# Designing a minibinder against a Streptomyces MafI family immunity protein

A phenylalanine sat among the aspartates and glutamates of the binding site on this target, a MafI family immunity protein from an unclassified Streptomyces. The binder was a helical miniprotein of 77 residues. Every structure and outcome described here was computed, and none was measured.

Target sequence: MTVRLWNQTCDHLDAARAQLTGLPDIDLSATMEFLEHNELGLAFDCLVDLGDDLDLPLSFWQHLDRAAREMRLYSDALHKPHLTAADFCRHQLSAASERE

Starting binder: SLEEIKKILLKNFKKYEKALENGNSSAVKKARKIVEEILKRSREEAIRILRIARETFSSEVTRIIRRAFTEYLRKLR

Modelled complex:
């Protein structure tokens, strides 16, 4: 949308990505490829997918939630027939919030 | 061309969309093979196809396509 929001989105995605750095058996090559090619939506999808298999802290999902809001990835369920990566992110955020 | 690749993507993945959502192994294998063939030709083209698929299909179908992309990238390392 705006350059400022776009830069903020990149920062949030990078912050979430940074929390996965150094973890065993985590391959960030696709995430980095998408970020390099300015495919922020695909990078978001990759991070959600990687996080779904891990027990990550609330802050990871908070960064992804901010990115999803800025990219307007959340939509009214009445207007889409299927679940998206953003829907999974929202679900994980709620679950992580209740544990902390 | 972009239009031909887009046409192939829609034809192949739309046809198998329901089977892919149900995790049908034959449909998943076909989808993976299509993605791998595209990636062998052009990484940038494959990324554009992933973006189009993300806008066209459910997250379940898109996840399969994206995972085929990421698994192929792992093999190149």
């Amino acid at each position: 949308m705006t350059v400022r929001l776009w830069n903020q989105t990149c920062d949030h995605l990078d912050a979430a990505r940074a929390q996965l750095t150094g973890l065993p058996d985590i391959d960030l090559s696709a995430t980095m490829e998408f970020l390099e090619h300015n495919e922020l939506g695909l990078a978001f999808d990759c991070l959600v997918d990687l996080g779904d298999d891990l027990d990550l802290p609330l802050s990871f999902w908070q960064h992804l939630d901010r990115a999803a809001r800025e990219m307007r990835l959340y939509s009214d369920a009445l207007h889409k027939p299927h679940l998206t990566a953003a829907d999974f992110c929202r679900h994980q955020l709620s679950a992580a919030s209740e544990r902390e | 061309s972009l239009e031909e690749i887009k046409k192939i993507l829609l034809k192949n993945f739309k046809k198998y969309e329901k089977a892919l959502e149900n995790g049908n192994s034959s449909a998943v294998k076909k989808a993976r093979k299509i993605v791998e063939e595209i990636l062998k030709r052009s990484r940038e083209e494959a990324i554009r196809i992933l973006r189009i698929a993300r806008e066209t299909f459910s997250s379940e179908v898109t996840r399969i396509i994206r995972r085929a992309f990421t698994e192929y990238l792992r093999k190149l390392r």

That phenylalanine was the target's Phe34, and the starting binder laid Leu50 and Phe69 against it from its third and fourth helices. Around them, binder arginines formed salt bridges with the target's Glu33, Glu39, Asp45 and Asp49. Each mutant was made from the template, meaning the best design so far, and compared with it.

1. I47L/R66A was predicted to be severely damaging. The binder's Ile47 had rested on the target's His37 and Glu39, while Arg66 had lain against Cys46 and paired with Asp45. The mutant could not be placed reliably on the target. Losing a charge pair was a plausible cause, but the reshaped side chain at 47 may also have contributed.

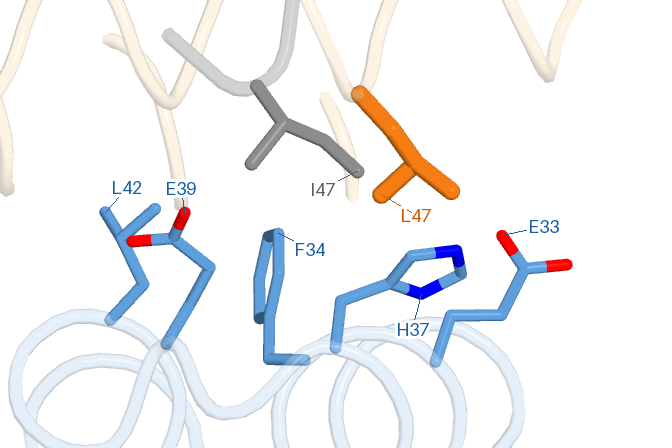
I47L beside the target's Phe34, His37 and Glu39, with the old side chain gray, the new one orange and target residues blue. In every panel, a dashed line is a polar contact in that particular model; the discussion ignores those that don't recur across predictions.

2. F69L/R74L was also predicted to be damaging, and it left the binding position uncertain. In the template, Phe69 met the target's Phe34 and Arg74 met its Asp27. The leucines removed both an aromatic partner and a positive charge near an acid, and either loss could have mattered.

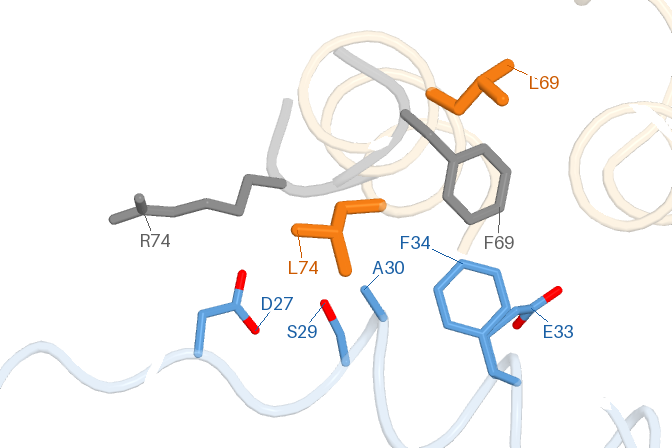
F69L/R74L laid onto the template's pose, near the target's Asp27 and Phe34.

3. T70K was predicted to be tolerated, with no real change. Threonine had sat on the target's Ala30, whereas lysine only grazed the target's Asp27 and Leu50. Elsewhere, gains such as a hydrogen bond from the binder's Phe57 backbone to the target's His82 may have offset losses such as Arg67's salt bridge to Asp49. The template kept threonine.

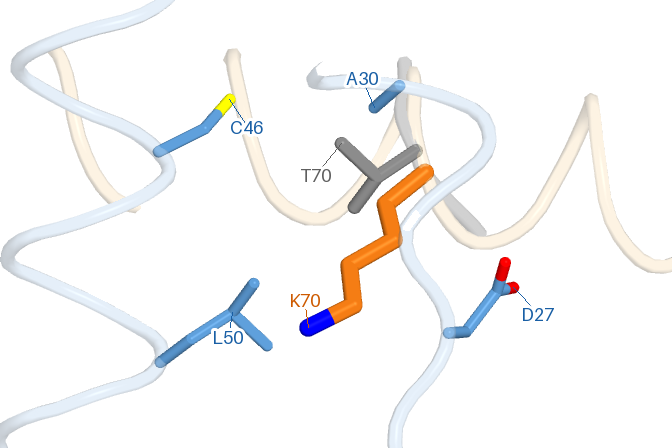
T70K with the target's Asp27, Ala30 and Leu50.

4. For Y72A, the prediction was strongly advantageous, and it became the template. Neither tyrosine nor alanine touched the target consistently. The binder's Leu73 picked up the target's Ser29, and Ser59 lost a backbone hydrogen bond to the target's Leu83. These shifts hardly explained so large a gain; removing the bulky ring may have let the binder's helices settle differently.

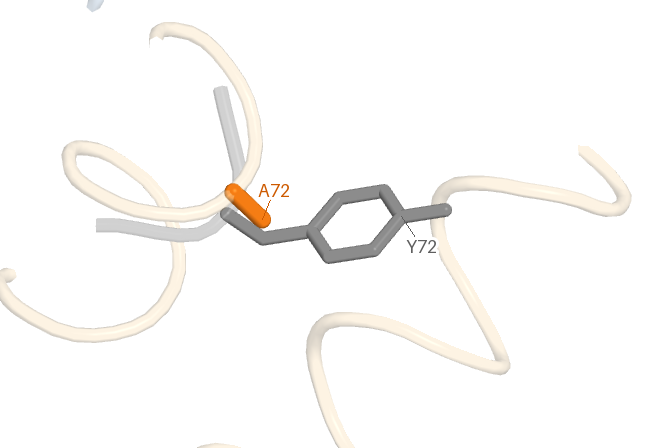
Y72A, with no target residue close enough to be drawn.

5. R77D was predicted to be damaging. In the new template, the binder's terminal Arg77 formed a salt bridge with the target's Asp27, and aspartate held no lasting contact. Reversing the charge probably turned an attraction into a repulsion.

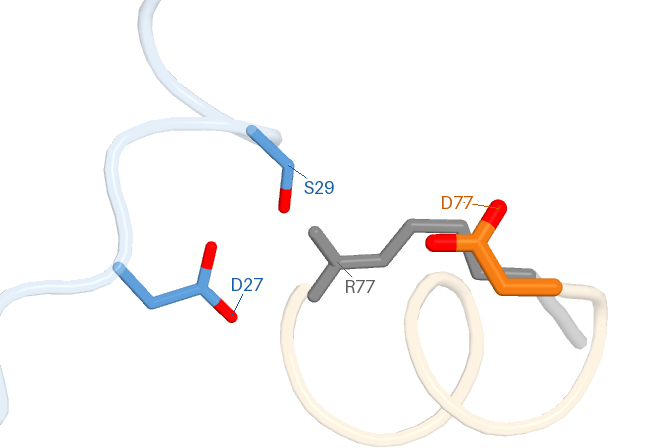
R77D near the target's Asp27 and Ser29.

6. The prediction for R74Y was likewise damaging. Arginine and tyrosine each only brushed the target's Asp27, so direct contacts offered little explanation. A positive charge may have helped near that acid even without a steady salt bridge.

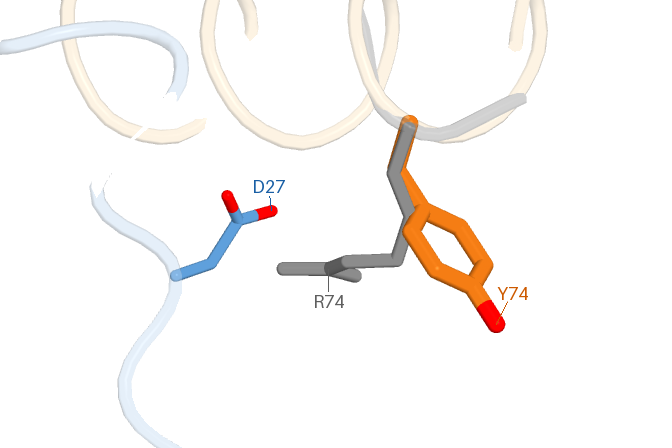
R74Y beside the target's Asp27.

7. R43L was predicted to be advantageous and was carried forward. Arginine had formed a salt bridge with the target's Glu33, while leucine lay against His37 instead. A nonpolar contact with the histidine ring apparently more than repaid the loss, perhaps because exposed charge pairs compete with water.

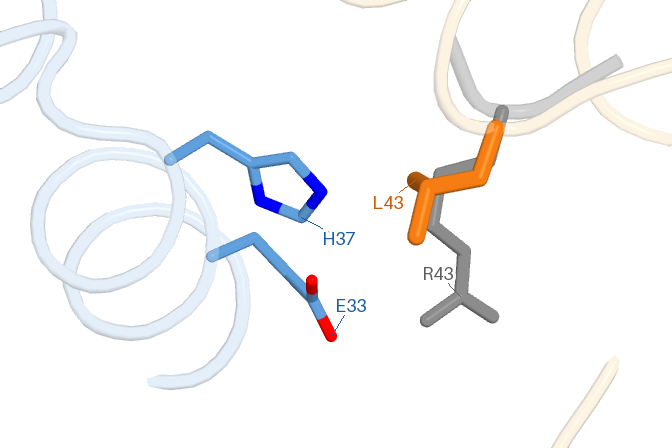
R43L with the target's Glu33 and His37.

8. L43K/E60P, predicted to be advantageous, became the next template. Lysine gave up the target's His37 and restored the bridge to Glu33. Proline settled against the target's His82, which glutamate had only skimmed. It also removed a negative charge and sat in the first turn of the fourth helix, where proline often fits well. Neither edit could be credited alone.

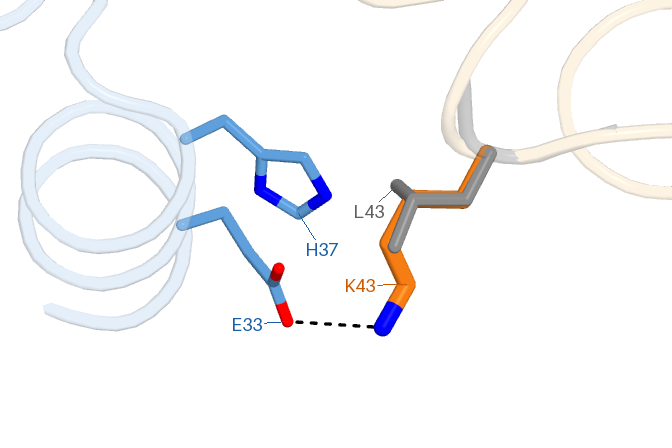
L43K with the target's Glu33 and His37.

9. R63K came out as tolerated in the prediction, about level with the template, and was not kept. Arginine had bridged to the target's Asp49 and Asp52. Lysine held the Asp52 bridge and still leaned on Asp49, suggesting that either positive side chain could serve.

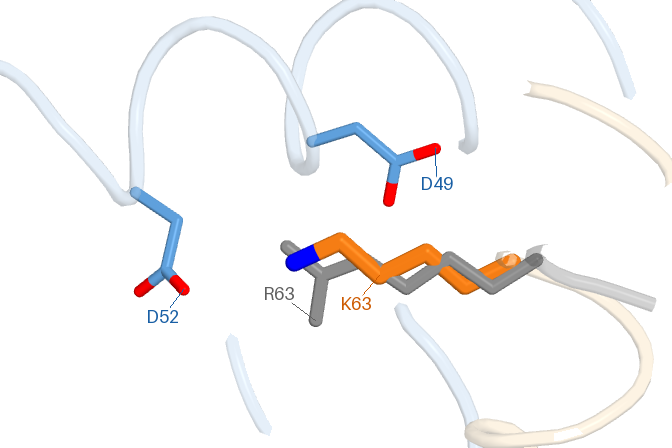
R63K with the target's Asp49 and Asp52.

10. S58P/T62H was predicted to be advantageous, and both edits entered the template. Proline, in a binder loop, touched the target's His82 less than serine had. Histidine just reached the target's Asp45, where threonine had made no steady contact. The clearer gains lay elsewhere: the binder's Glu21 hydrogen-bonded to His82, and Arg63 to the backbone of the target's Leu83, although Arg66 lost its Asp45 bridge. A stiffer loop may have helped, but the edits were not tested apart.

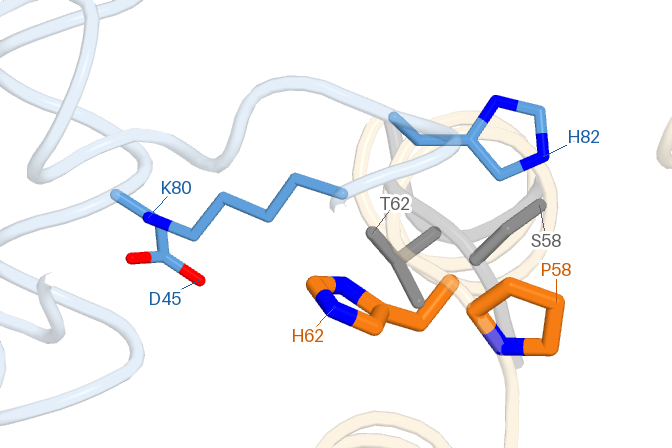
S58P/T62H near the target's Asp45, Lys80 and His82.

11. L73Q/R74F was predicted to be damaging. The binder's Leu73 had covered the target's Ser29 and Ala30, and glutamine traded that for a hydrogen bond to the Ala30 backbone. Phenylalanine, like arginine, scarcely reached the target's Asp27. Lost nonpolar cover could have been responsible, as could the lost charge at 74, in keeping with R74Y.

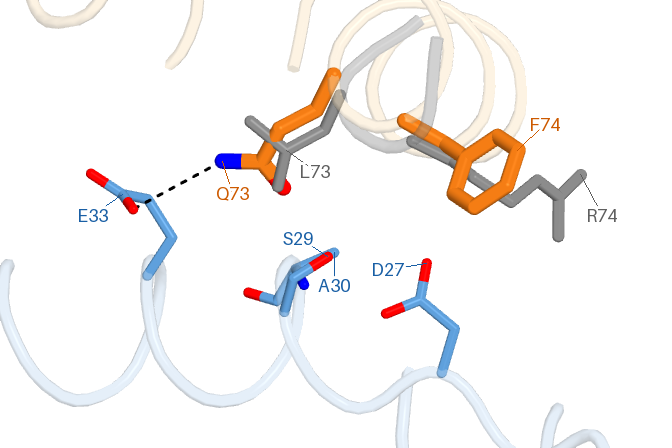
L73Q/R74F with the target's Asp27, Ser29 and Ala30.

12. With P60Y/L73W, the prediction was severely damaging. Tyrosine still lay on the target's His82. Tryptophan kept leucine's partners, reached the target's Glu33 and hydrogen-bonded to Ser29. However, the binder's Glu21 let go of His82, and Arg63 of Leu83. The larger rings may have shifted the binder, costing more than their new contacts were worth.

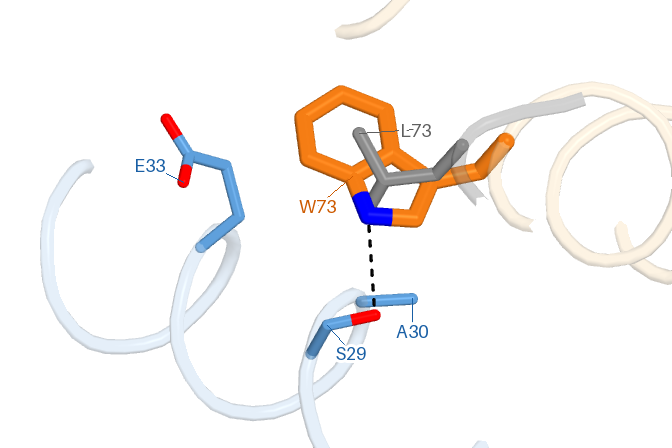
L73W against the target's Ser29, Ala30 and Glu33.

13. R54L/L73V was predicted to be severely damaging and yielded no dependable complex. The binder's Arg54 had lain along the target's Gly41 and Leu42, hydrogen-bonded to the Gly41 backbone and paired with Asp45. Leucine could supply neither polar interaction. That seemed the likelier cause, though valine also shortened the side chain facing the target's Ser29 and Ala30.

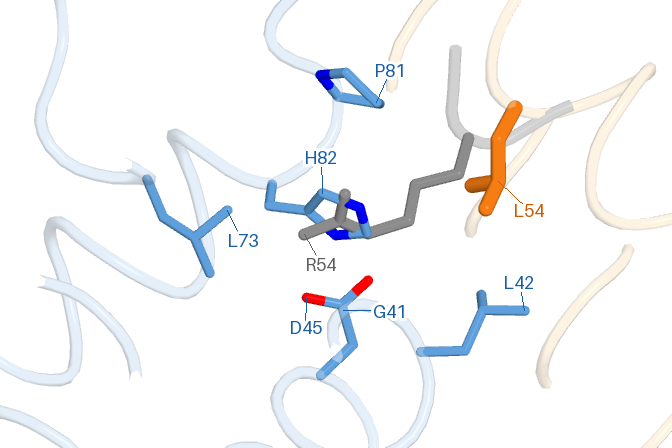
R54L near the target's Gly41, Leu42 and Asp45.

14. L50P proved severely damaging in the prediction. Proline still touched the target's Phe34 and Leu42, as leucine had, but the binder's Ile47 slipped off Glu39 and Arg54 lost its close fit against Asp45. Proline lacks the backbone NH needed in the middle of a helix, so it probably distorted the third helix.

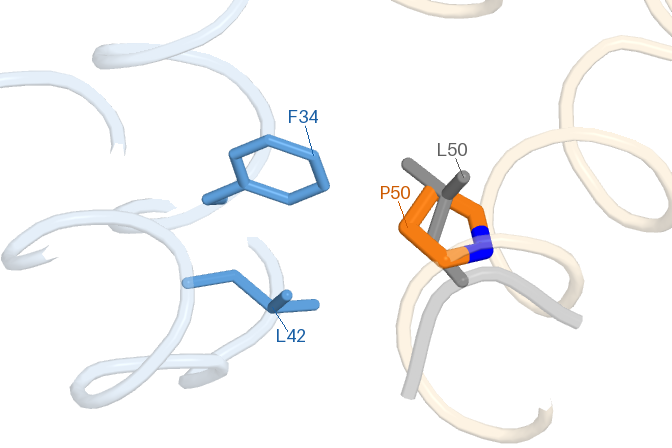
L50P against the target's Phe34 and Leu42.

15. E44Q/P60M was predicted to be severely damaging. Glutamate had only grazed the target's His37, and glutamine made no steady contact. Methionine lost proline's hold on the target's His82. Together with the P60Y mutant, this suggested that proline suited position 60, although neither mutant changed it alone.

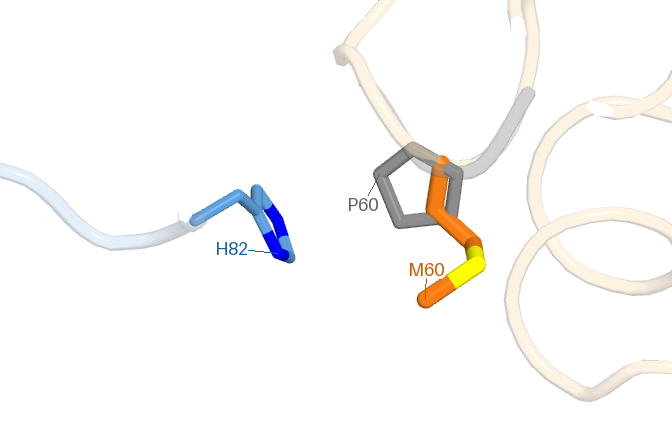
P60M beside the target's His82.

16. The prediction for R54S/S59F was severely damaging as well. Phenylalanine spread across the target's Val48, Asp49, Thr84, Ala85 and Phe88, far beyond the light touch of Ser59, and its backbone hydrogen-bonded to Leu83. Serine at 54, however, lost arginine's bonds to the target's Gly41 and Asp45. The new packing probably could not replace that anchor, though the phenylalanine may have carried its own cost.

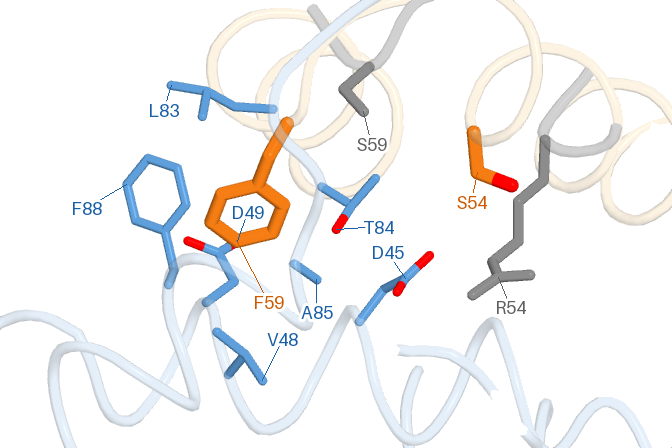
R54S/S59F with the target's Asp45, Val48, Leu83 and Phe88.

17. L50D was predicted to be severely damaging, with no trustworthy placement on the target. Leucine had nestled against the target's Phe34 and Leu42. Aspartate would have to shed water to sit on that nonpolar patch, with acidic residues nearby, which likely explained the result.

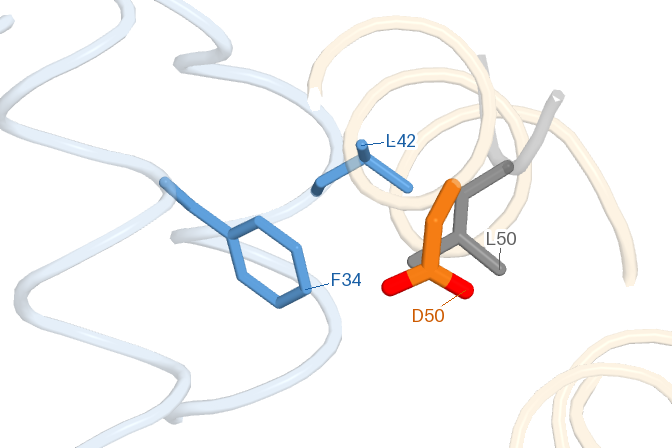
L50D laid onto the template's pose, against the target's Phe34 and Leu42.

The best design was mutant 10, carrying R43K/S58P/E60P/T62H/Y72A relative to the start. It was predicted to be far better than the starting binder, with a confidently modelled interface.

Final binder: SLEEIKKILLKNFKKYEKALENGNSSAVKKARKIVEEILKRSKEEAIRILRIARETFPSPVHRIIRRAFTEALRKLR

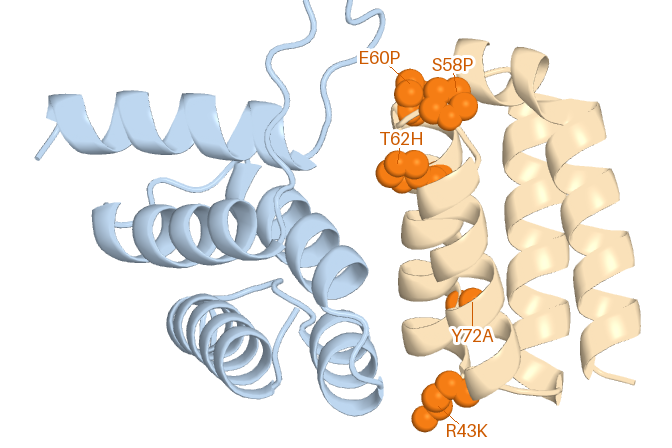
The final complex, with the target pale blue, the binder pale orange and side chains that differ from the start shown as orange spheres.

The predictions favored a nonpolar center ringed by positive charge. At the center, the binder's Leu50 covered the target's Phe34 and Leu42, with Phe69 on Phe34 and Ala30, Ile47 on His37, and Leu73 on Ser29 and Ala30. Around it, the binder's Lys43 paired with the target's Glu33, Arg51 with Glu39, and Arg66 and Arg67 with Asp49. Arg54 appeared especially important for reaching both the target's Asp45 and its Gly41 backbone, though it was only ever replaced alongside another edit.

Toward the target's His82, the predictions favored the design with prolines at binder positions 58 and 60, and away from the interface they preferred alanine to tyrosine at 72. Position 63 accepted either arginine or lysine. They disfavored proline or aspartate at 50, aspartate at 77 and loss of the positive charge at 74. Mutants that added large aromatic rings at 59, 60 or 73 also fared poorly, so extra contact alone was no guide to a better predicted binder.